Student: Which surface does this nanobody cover on its target, a regulatory protein from Streptomycetaceae?

The target sequence is MAKPFARVDVSESLFMIATLPVPKVKNQETGEVATDRATGAAMYIVNLLETSGGQAQVLKITVAEPGLPEGLAPGMTVRPVKLIASPWANVFGDQVNSGLSYRAEGLELVK

The starting nanobody is DVQLQASGGGSVQAGGSLRLSCVASQNKISNYPMGWYRQVPGSQRERVALIFKYGTNYAGSVEGRFTISRDNAKNSIYLQMNNLKPEDSAVYYCRAWGGGDYWGQGTQVTVSS

This is the structural model for those sequences.
């Protein structure tokens, strides 16, 4: 069953690495690292500062290890490849919490 | 599949040091997150240290005393354990996330008062 998603237009944006990329932790108590179901590759969390048209935000993006260049560090300018937003929602009692999760195929260094 | 073989456990007195080794039997490990876990009987395994592409992470209880490192030429990670305390006594396991989620067999560390 296909899950809904949207492709994110990044053509008008600049992205900078805000924090050191780290393995995505699936279970904080065990430290279990999330992996890509199809390939088994470790997943990373990358926080990017996006700027566009005088506006800025921090995006938290999930990227599998093969899509990440060596030596990434805060302050480097990158561009996400095939950035996808997926909606999520949880129901707890009478409340609905919702948002977007972000995943990219990779990051490219911008010269 | 990655096969992991841990070694270097033993008995030491409090304040002593040990160095654990974990050898991966195949494939490139240079980009895999790897780590050390420990377990006392009756408890769940707890993360001790993690090494990954861009850095390391430690449990608070061992930070400053334990150091994880990687030697890609030898397909190995290490855990240097200094200033050991009796509460560090446990079976230590190495773990890797590369093409799957793999565990090594444990190596016993016993720290006496």
């Amino acid at each position: 069953m296909a899950k809904p998603f949207a492709r994110v237009d990044v053509s008008e944006s600049l992205f900078m690495i805000a924090t050191l990329p780290v393995p995505k932790v699936k279970n904080q108590e065990t430290g279990e690292v999330a992996t890509d179901r199809a390939t088994g590759a470790a997943m990373y969390i990358v926080n990017l500062l996006e700027t566009s048209g005088g506006q800025a935000q921090v995006l938290k993006i999930t990227v599998a290890e093969p899509g990440l260049p060596e030596g990434l560090a805060p302050g480097m300018t990158v561009r996400p490849v095939k950035l996808i937003a997926s909606p999520w929602a949880n129901v707890f009692g009478d409340q609905v919490n919702s948002g977007l999760s972000y995943r990219a195929e990779g990051l490219e260094l911008v010269k | 599949d990655v096969q992991l073989q841990a070694s270097g456990g033993g008995s030491v007195q409090a304040g002593g040091s040990l160095r654990l080794s974990c050898v991966a039997s195949q494939n490139k490990i240079s980009n895999y997150p790897m780590g050390w876990y420990r377990q006392v009987p009756g408890s769940q395994r707890e993360r001790v240290a993690l090494i990954f592409k861009y850095g390391t992470n430690y449990a608070g209880s061992v930070e400053g005393r334990f150091t994880i490192s990687r030697d890609n030429a030898k397909n190995s990670i290490y855990l240097q354990m200094n200033n050991l305390k009796p509460e560090d006594s446990a079976v230590y396991y190495c773990r890797a996330w590369g093409g799957g989620d793999y565990w090594g067999q444990g190596t016993q560390v016993t720290v006496s008062s």

Tutor: Mostly loops: target residues 20 to 23, 27 to 42 and 68 to 72, along with Tyr44 on a strand and Glu65 in a helix. Numbering is sequential along each chain, with no antibody scheme. All structures and outcomes here are computed predictions, untested by experiment.

Student: Taking the starting nanobody as the parent, does the mutation R95N weaken its hold?

Tutor: Yes, the predicted hold is weaker. Arg95, in the binder's CDR3 loop, lies against target Glu32, and with asparagine no reliable pose emerges. A long, positive side chain probably suits that acidic neighbor better.

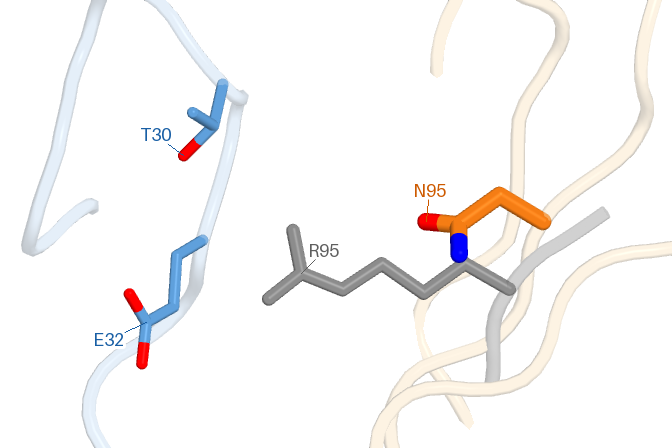
R95N near target Thr30 and Glu32, with the old side chain gray, the new one orange and target residues blue. The close-ups each come from a single predicted structure, whose polar contacts are dashed; the text goes by what most predictions agree on, which may be fewer bonds.

Student: Does F52L improve or worsen binding?

Tutor: It greatly worsens predicted binding. Phe52 in CDR2 rests on target Val22 and Pro23, whereas the leucine variant cannot be placed with confidence. Being hydrophobic is apparently not enough here.

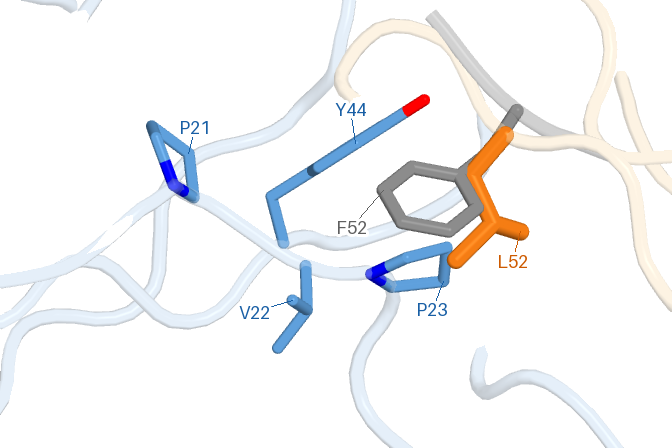
F52L laid onto the parent's pose, with target Pro21, Val22, Pro23 and Tyr44.

Student: True or false: relative to the parent, G99L favors binding.

Tutor: False; it is predicted to disfavor binding. Gly99 in CDR3 forms a backbone-to-backbone hydrogen bond with target Gly40. Leucine leaves the pose uncertain, perhaps because such a close approach needs glycine's small size or flexibility.

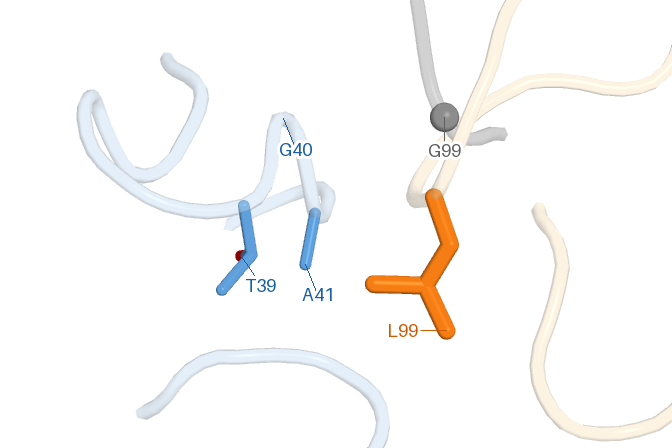
G99L beside target Thr39, Gly40 and Ala41.

Student: Does F52K loosen the binder's grip?

Tutor: Yes, sharply, in the prediction. The ring that meets target Val22 and Pro23 is gone, and no dependable arrangement results. A flexible, positive side chain seems a poor match for that patch.

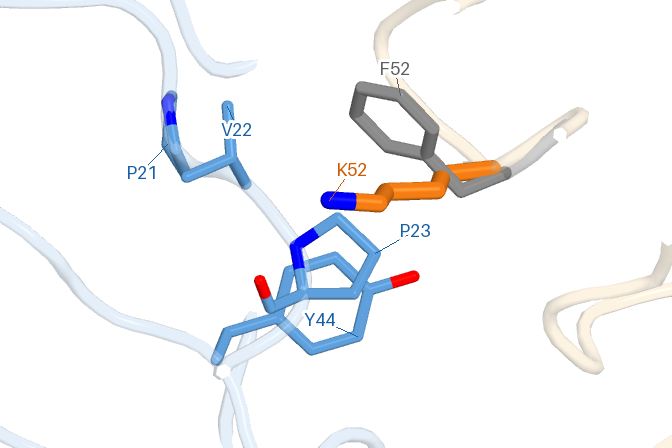
F52K superimposed on the parent's pose, near target Val22, Pro23 and Tyr44.

Student: Can you tell me whether L50V helps or hurts?

Tutor: It hurts modelled binding. Leu50 in CDR2 only grazes target Pro23, yet with valine the docking becomes doubtful. The shorter branch may fall out of reach, though so light a contact explains little.

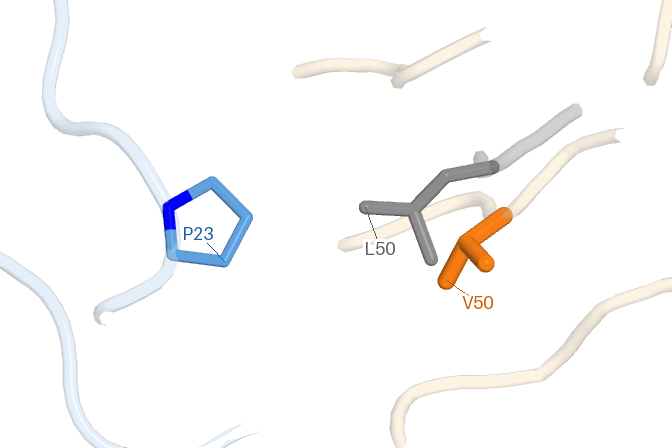
L50V next to target Pro23.

Student: True or false: Y54N strengthens binding.

Tutor: False; computed binding is far weaker. Tyr54 in CDR2 nestles among target Leu20, Pro21, Tyr44, Leu68 and Leu72 and hydrogen-bonds to the backbone of Pro69. Asparagine gives no trustworthy pose and is probably too small and polar for this hydrophobic pocket.

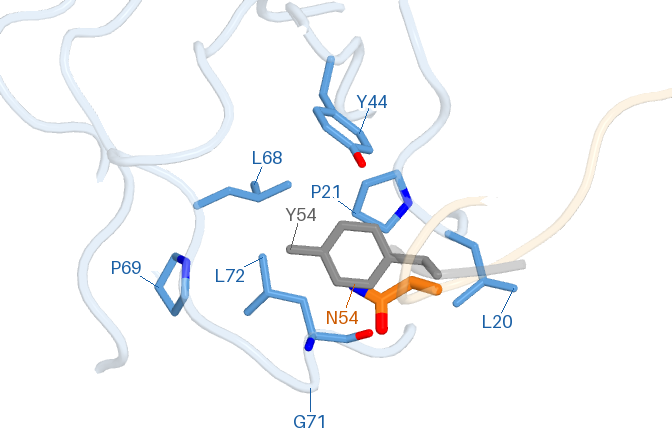
Y54N among target Leu20, Pro21, Tyr44, Leu68, Pro69 and Leu72.

Student: Does K53M reduce the hold?

Tutor: Yes, the expected hold is reduced. Lys53 in CDR2 forms a salt bridge with target Glu65, hydrogen-bonds to the Leu68 backbone and lies against Tyr44 and Glu70. Its own backbone also bonds to target Tyr44. With methionine, which is long but neutral, the placement is uncertain, suggesting that the charged tip matters.

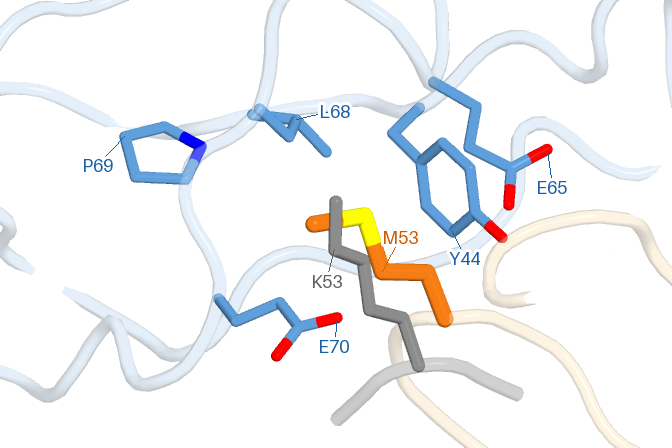
K53M with target Tyr44, Glu65, Leu68 and Glu70.

Student: Is binding better or worse with Y54T?

Tutor: Worse, by prediction. The ring's contacts with the pocket around target Leu68 and Leu72 give way to an unsettled pose. Threonine presumably cannot fill the same space.

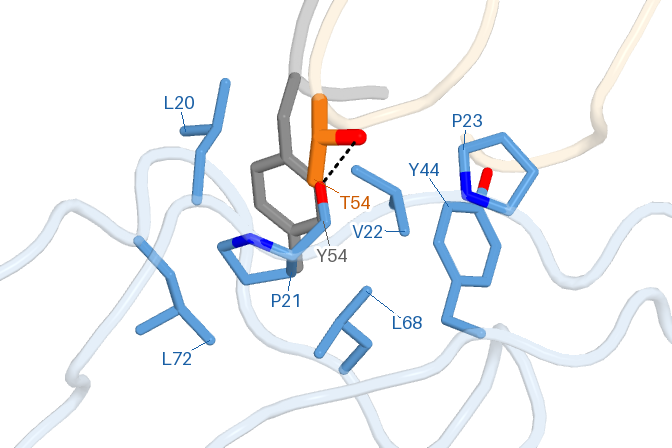
Y54T near target Leu20, Pro21, Tyr44, Leu68 and Leu72.

Student: True or false: F52V favors binding.

Tutor: False; it is predicted to disfavor binding strongly. No convincing complex emerges, and valine may be too short to replace the ring against target Val22 and Pro23.

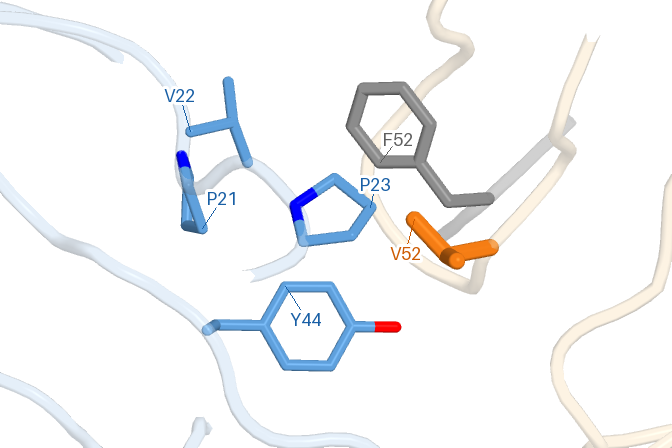
F52V beside target Pro21, Val22, Pro23 and Tyr44.

Student: Does F52N weaken the hold?

Tutor: Yes, the modelled hold is much weaker. With the pose in doubt, asparagine seems to give up the packing on target Val22 and Pro23 without a dependable replacement.

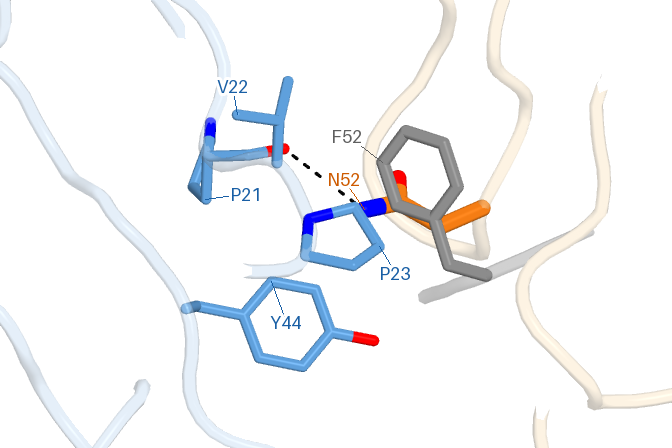
F52N with target Pro21, Val22, Pro23 and Tyr44.

Student: Does F52D improve or worsen binding?

Tutor: It greatly improves predicted binding, and this variant becomes the parent. Asp52 trades the contacts with target Val22 and Pro23 for packing and a hydrogen bond with target Tyr44. A carboxylate is a good acceptor for a tyrosine hydroxyl, which may explain why the similarly sized but neutral asparagine fares so differently.

The pose also shifts. Binder Pro33 moves from target Pro23 to Glu65, and the binder's framework residues Gln44 and Glu46 meet target Thr30. Binder Asn31 stops resting on target Glu65, and binder Tyr37 loses its bond to the Thr30 backbone. The gain may therefore reflect the whole rearrangement.

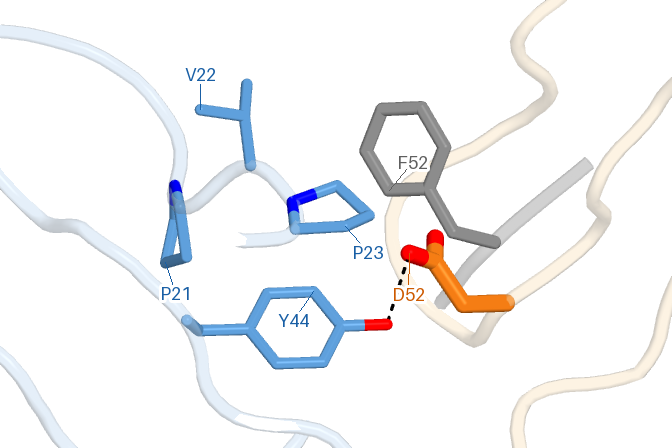
F52D near target Pro21, Val22, Pro23 and Tyr44.

Student: True or false: relative to this new parent, D52G favors binding.

Tutor: False; expected binding falls steeply. Glycine removes the side chain that bonds to target Tyr44, and the binder has no clear placement. That supports the idea that aspartate anchors the shifted pose.

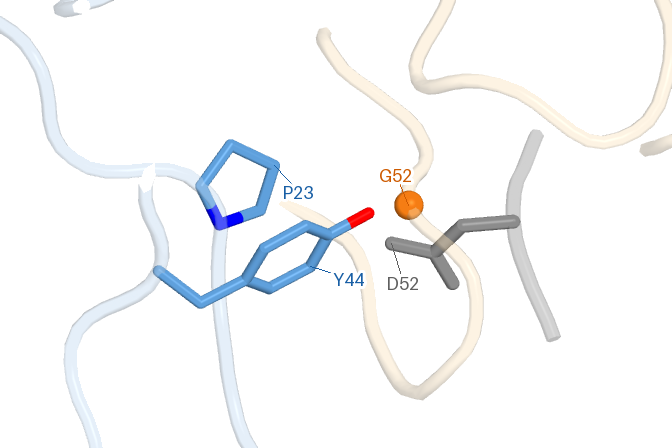
D52G beside target Pro23 and Tyr44.

Student: Does Y54D loosen the grip?

Tutor: Yes, the computed grip is far looser. Tyrosine's contacts with target Pro21, Tyr44, Leu68 and Leu72 and its bond to Pro69 have no reliable replacement. Burying a charge among those largely nonpolar residues is probably costly.

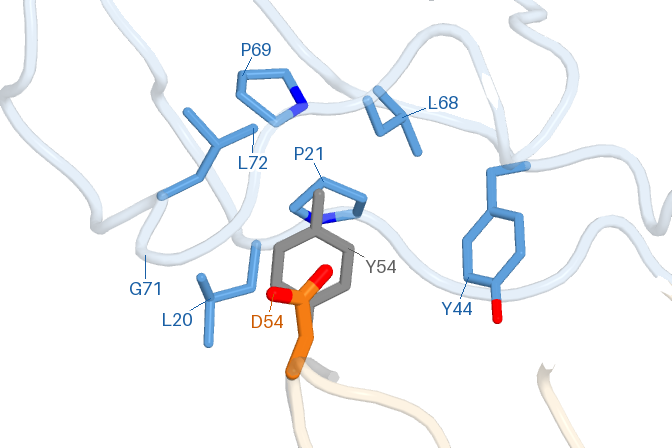
Y54D laid onto the parent's pose, among target Pro21, Tyr44, Leu68, Pro69 and Leu72.

Student: Can you tell me whether G98Y helps or hurts?

Tutor: It helps predicted binding and joins F52D in the parent. Neither glycine nor tyrosine at this CDR3 position touches the target consistently, but binder Arg95 and Trp97 both gain hydrogen bonds to target Thr35. The effect looks indirect, possibly because replacing a flexible glycine steadies the loop.

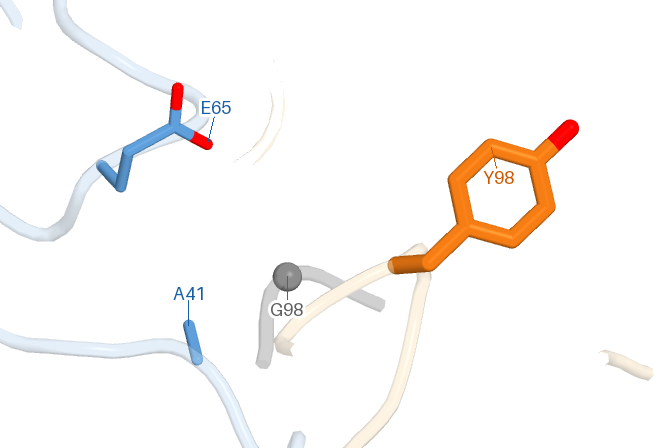
G98Y with target Ala41 and Glu65.

Student: True or false: P33S strengthens binding.

Tutor: False; modelled binding is much weaker. Pro33 in CDR1 sits against target Tyr44 and Glu65, while serine leaves the docking unresolved. Proline's rigid ring may supply both a contact surface and the loop's shape.

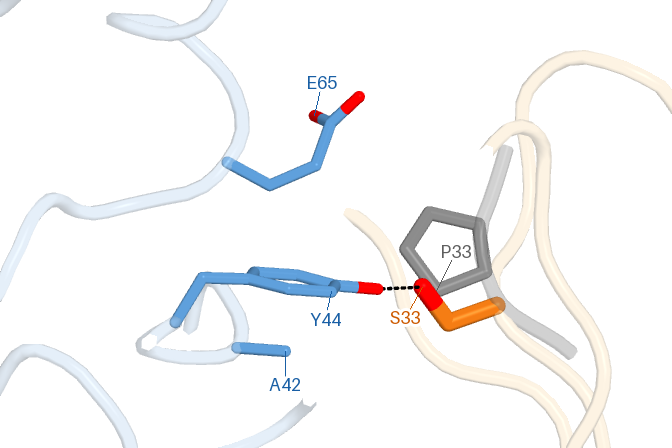
P33S near target Ala42, Tyr44 and Glu65.

Student: Does G100L reduce the hold?

Tutor: Yes, the predicted hold drops greatly. Gly100 in CDR3 brushes target Thr39 and Gly40, and leucine brushes only Thr39. Binder Arg95 and Trp97 lose their bonds to target Thr35, and Trp97 also comes off target Val33. The added bulk seems to disturb its neighbors in the loop.

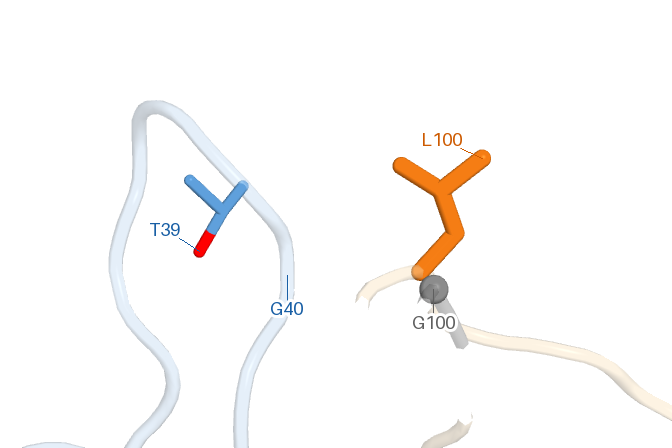
G100L beside target Thr39 and Gly40.

Student: Is binding better or worse with P33V?

Tutor: Far worse, as computed. Valine keeps contact with target Tyr44 and exchanges Glu65 for Pro23 and Ala42. Elsewhere, binder Tyr37 and Tyr54 gain contacts, but binder Asn31, Glu46 and Arg47 lose interactions with target Glu70, Thr30 and Gly31, respectively. Binder Asp101 also nears the like-charged target Glu32. As with serine, the likely lesson is that proline helps position the wider interface.

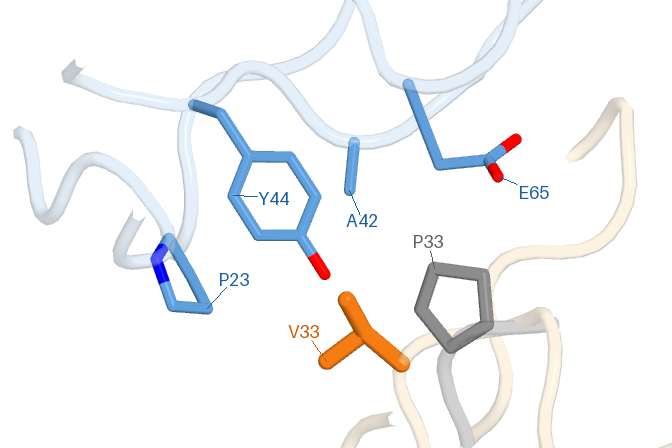
P33V with target Pro23, Ala42, Tyr44 and Glu65.

Student: True or false: Y54F favors binding.

Tutor: True, according to the prediction, and the mutation is carried forward. Losing the hydroxyl costs the bond to the target's Pro69 backbone. However, the ring stays against target Pro21, Leu68 and Leu72 and adds Tyr44, a contact this parent's tyrosine lacks. The pocket appears to value the aromatic ring more than the hydrogen bond.

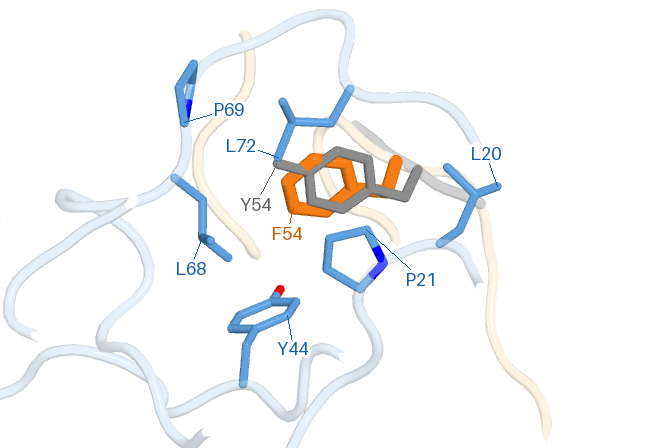
Y54F among target Leu20, Pro21, Tyr44, Leu68, Pro69 and Leu72.

Student: Does Y98K weaken the hold?

Tutor: No, the expected hold is about the same, and the parent keeps Tyr98. Neither side chain makes a lasting target contact, although binder Trp97 loses its packing against target Ala41. This suggests that replacing glycine here matters more than having a ring.

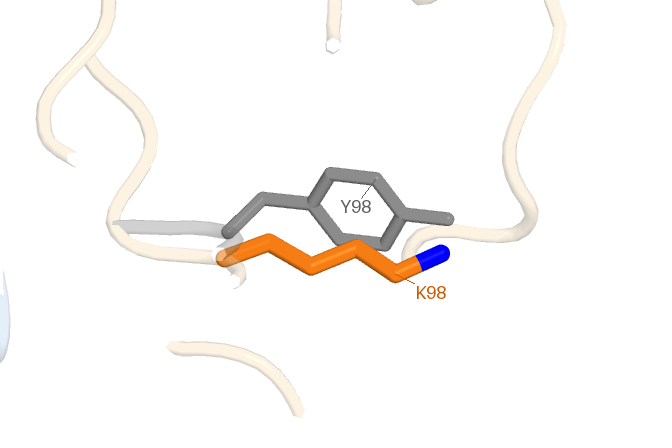
Y98K, with no target residue close enough to be drawn.

Student: Which design comes out best overall?

Tutor: F52D+G98Y+Y54F, which has a confidently modelled interface and is predicted to bind far better than the start.

Its sequence is DVQLQASGGGSVQAGGSLRLSCVASQNKISNYPMGWYRQVPGSQRERVALIDKFGTNYAGSVEGRFTISRDNAKNSIYLQMNNLKPEDSAVYYCRAWYGGDYWGQGTQVTVSS

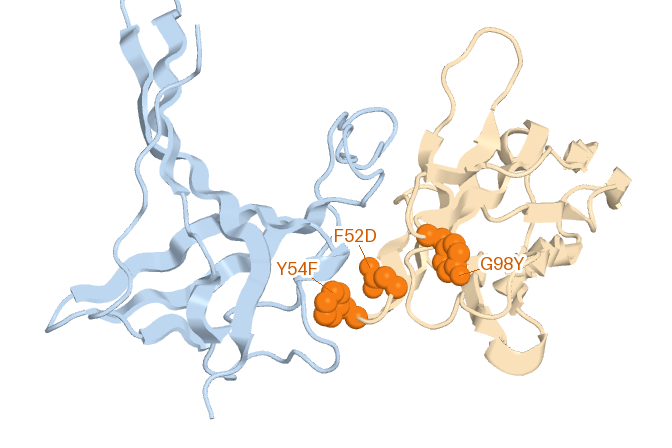
The whole final complex, with the target pale blue, the binder pale orange and the side chains changed by F52D+G98Y+Y54F as orange spheres.

Student: So what does this target want from a binder?

Tutor: The predictions favor three neighboring anchors in CDR2: aspartate at 52 to bond with target Tyr44, lysine at 53 to pair with target Glu65, and an aromatic ring at 54, preferably phenylalanine, for the pocket lined by target Pro21, Tyr44, Leu68 and Leu72. Binder Pro33 supports them against target Tyr44 and Glu65, as does binder Leu50 against target Pro23.

In CDR3, they favor Arg95 pairing with target Glu32 and Trp97 covering target Val33, Ala41 and Ala42, with both bonding to target Thr35. Binder position 98 accepts tyrosine or lysine, while framework residues Gln44, Glu46 and Arg47 meet the target loop at Thr30 and Gly31.

On the binder, the predictions argue against leucine, valine, lysine, asparagine or glycine at 52, small polar or acidic residues at 54, and removing the positive side chains at 53 and 95. They also disfavor shortening Leu50, replacing Pro33, and putting a bulky leucine in place of Gly99 or Gly100.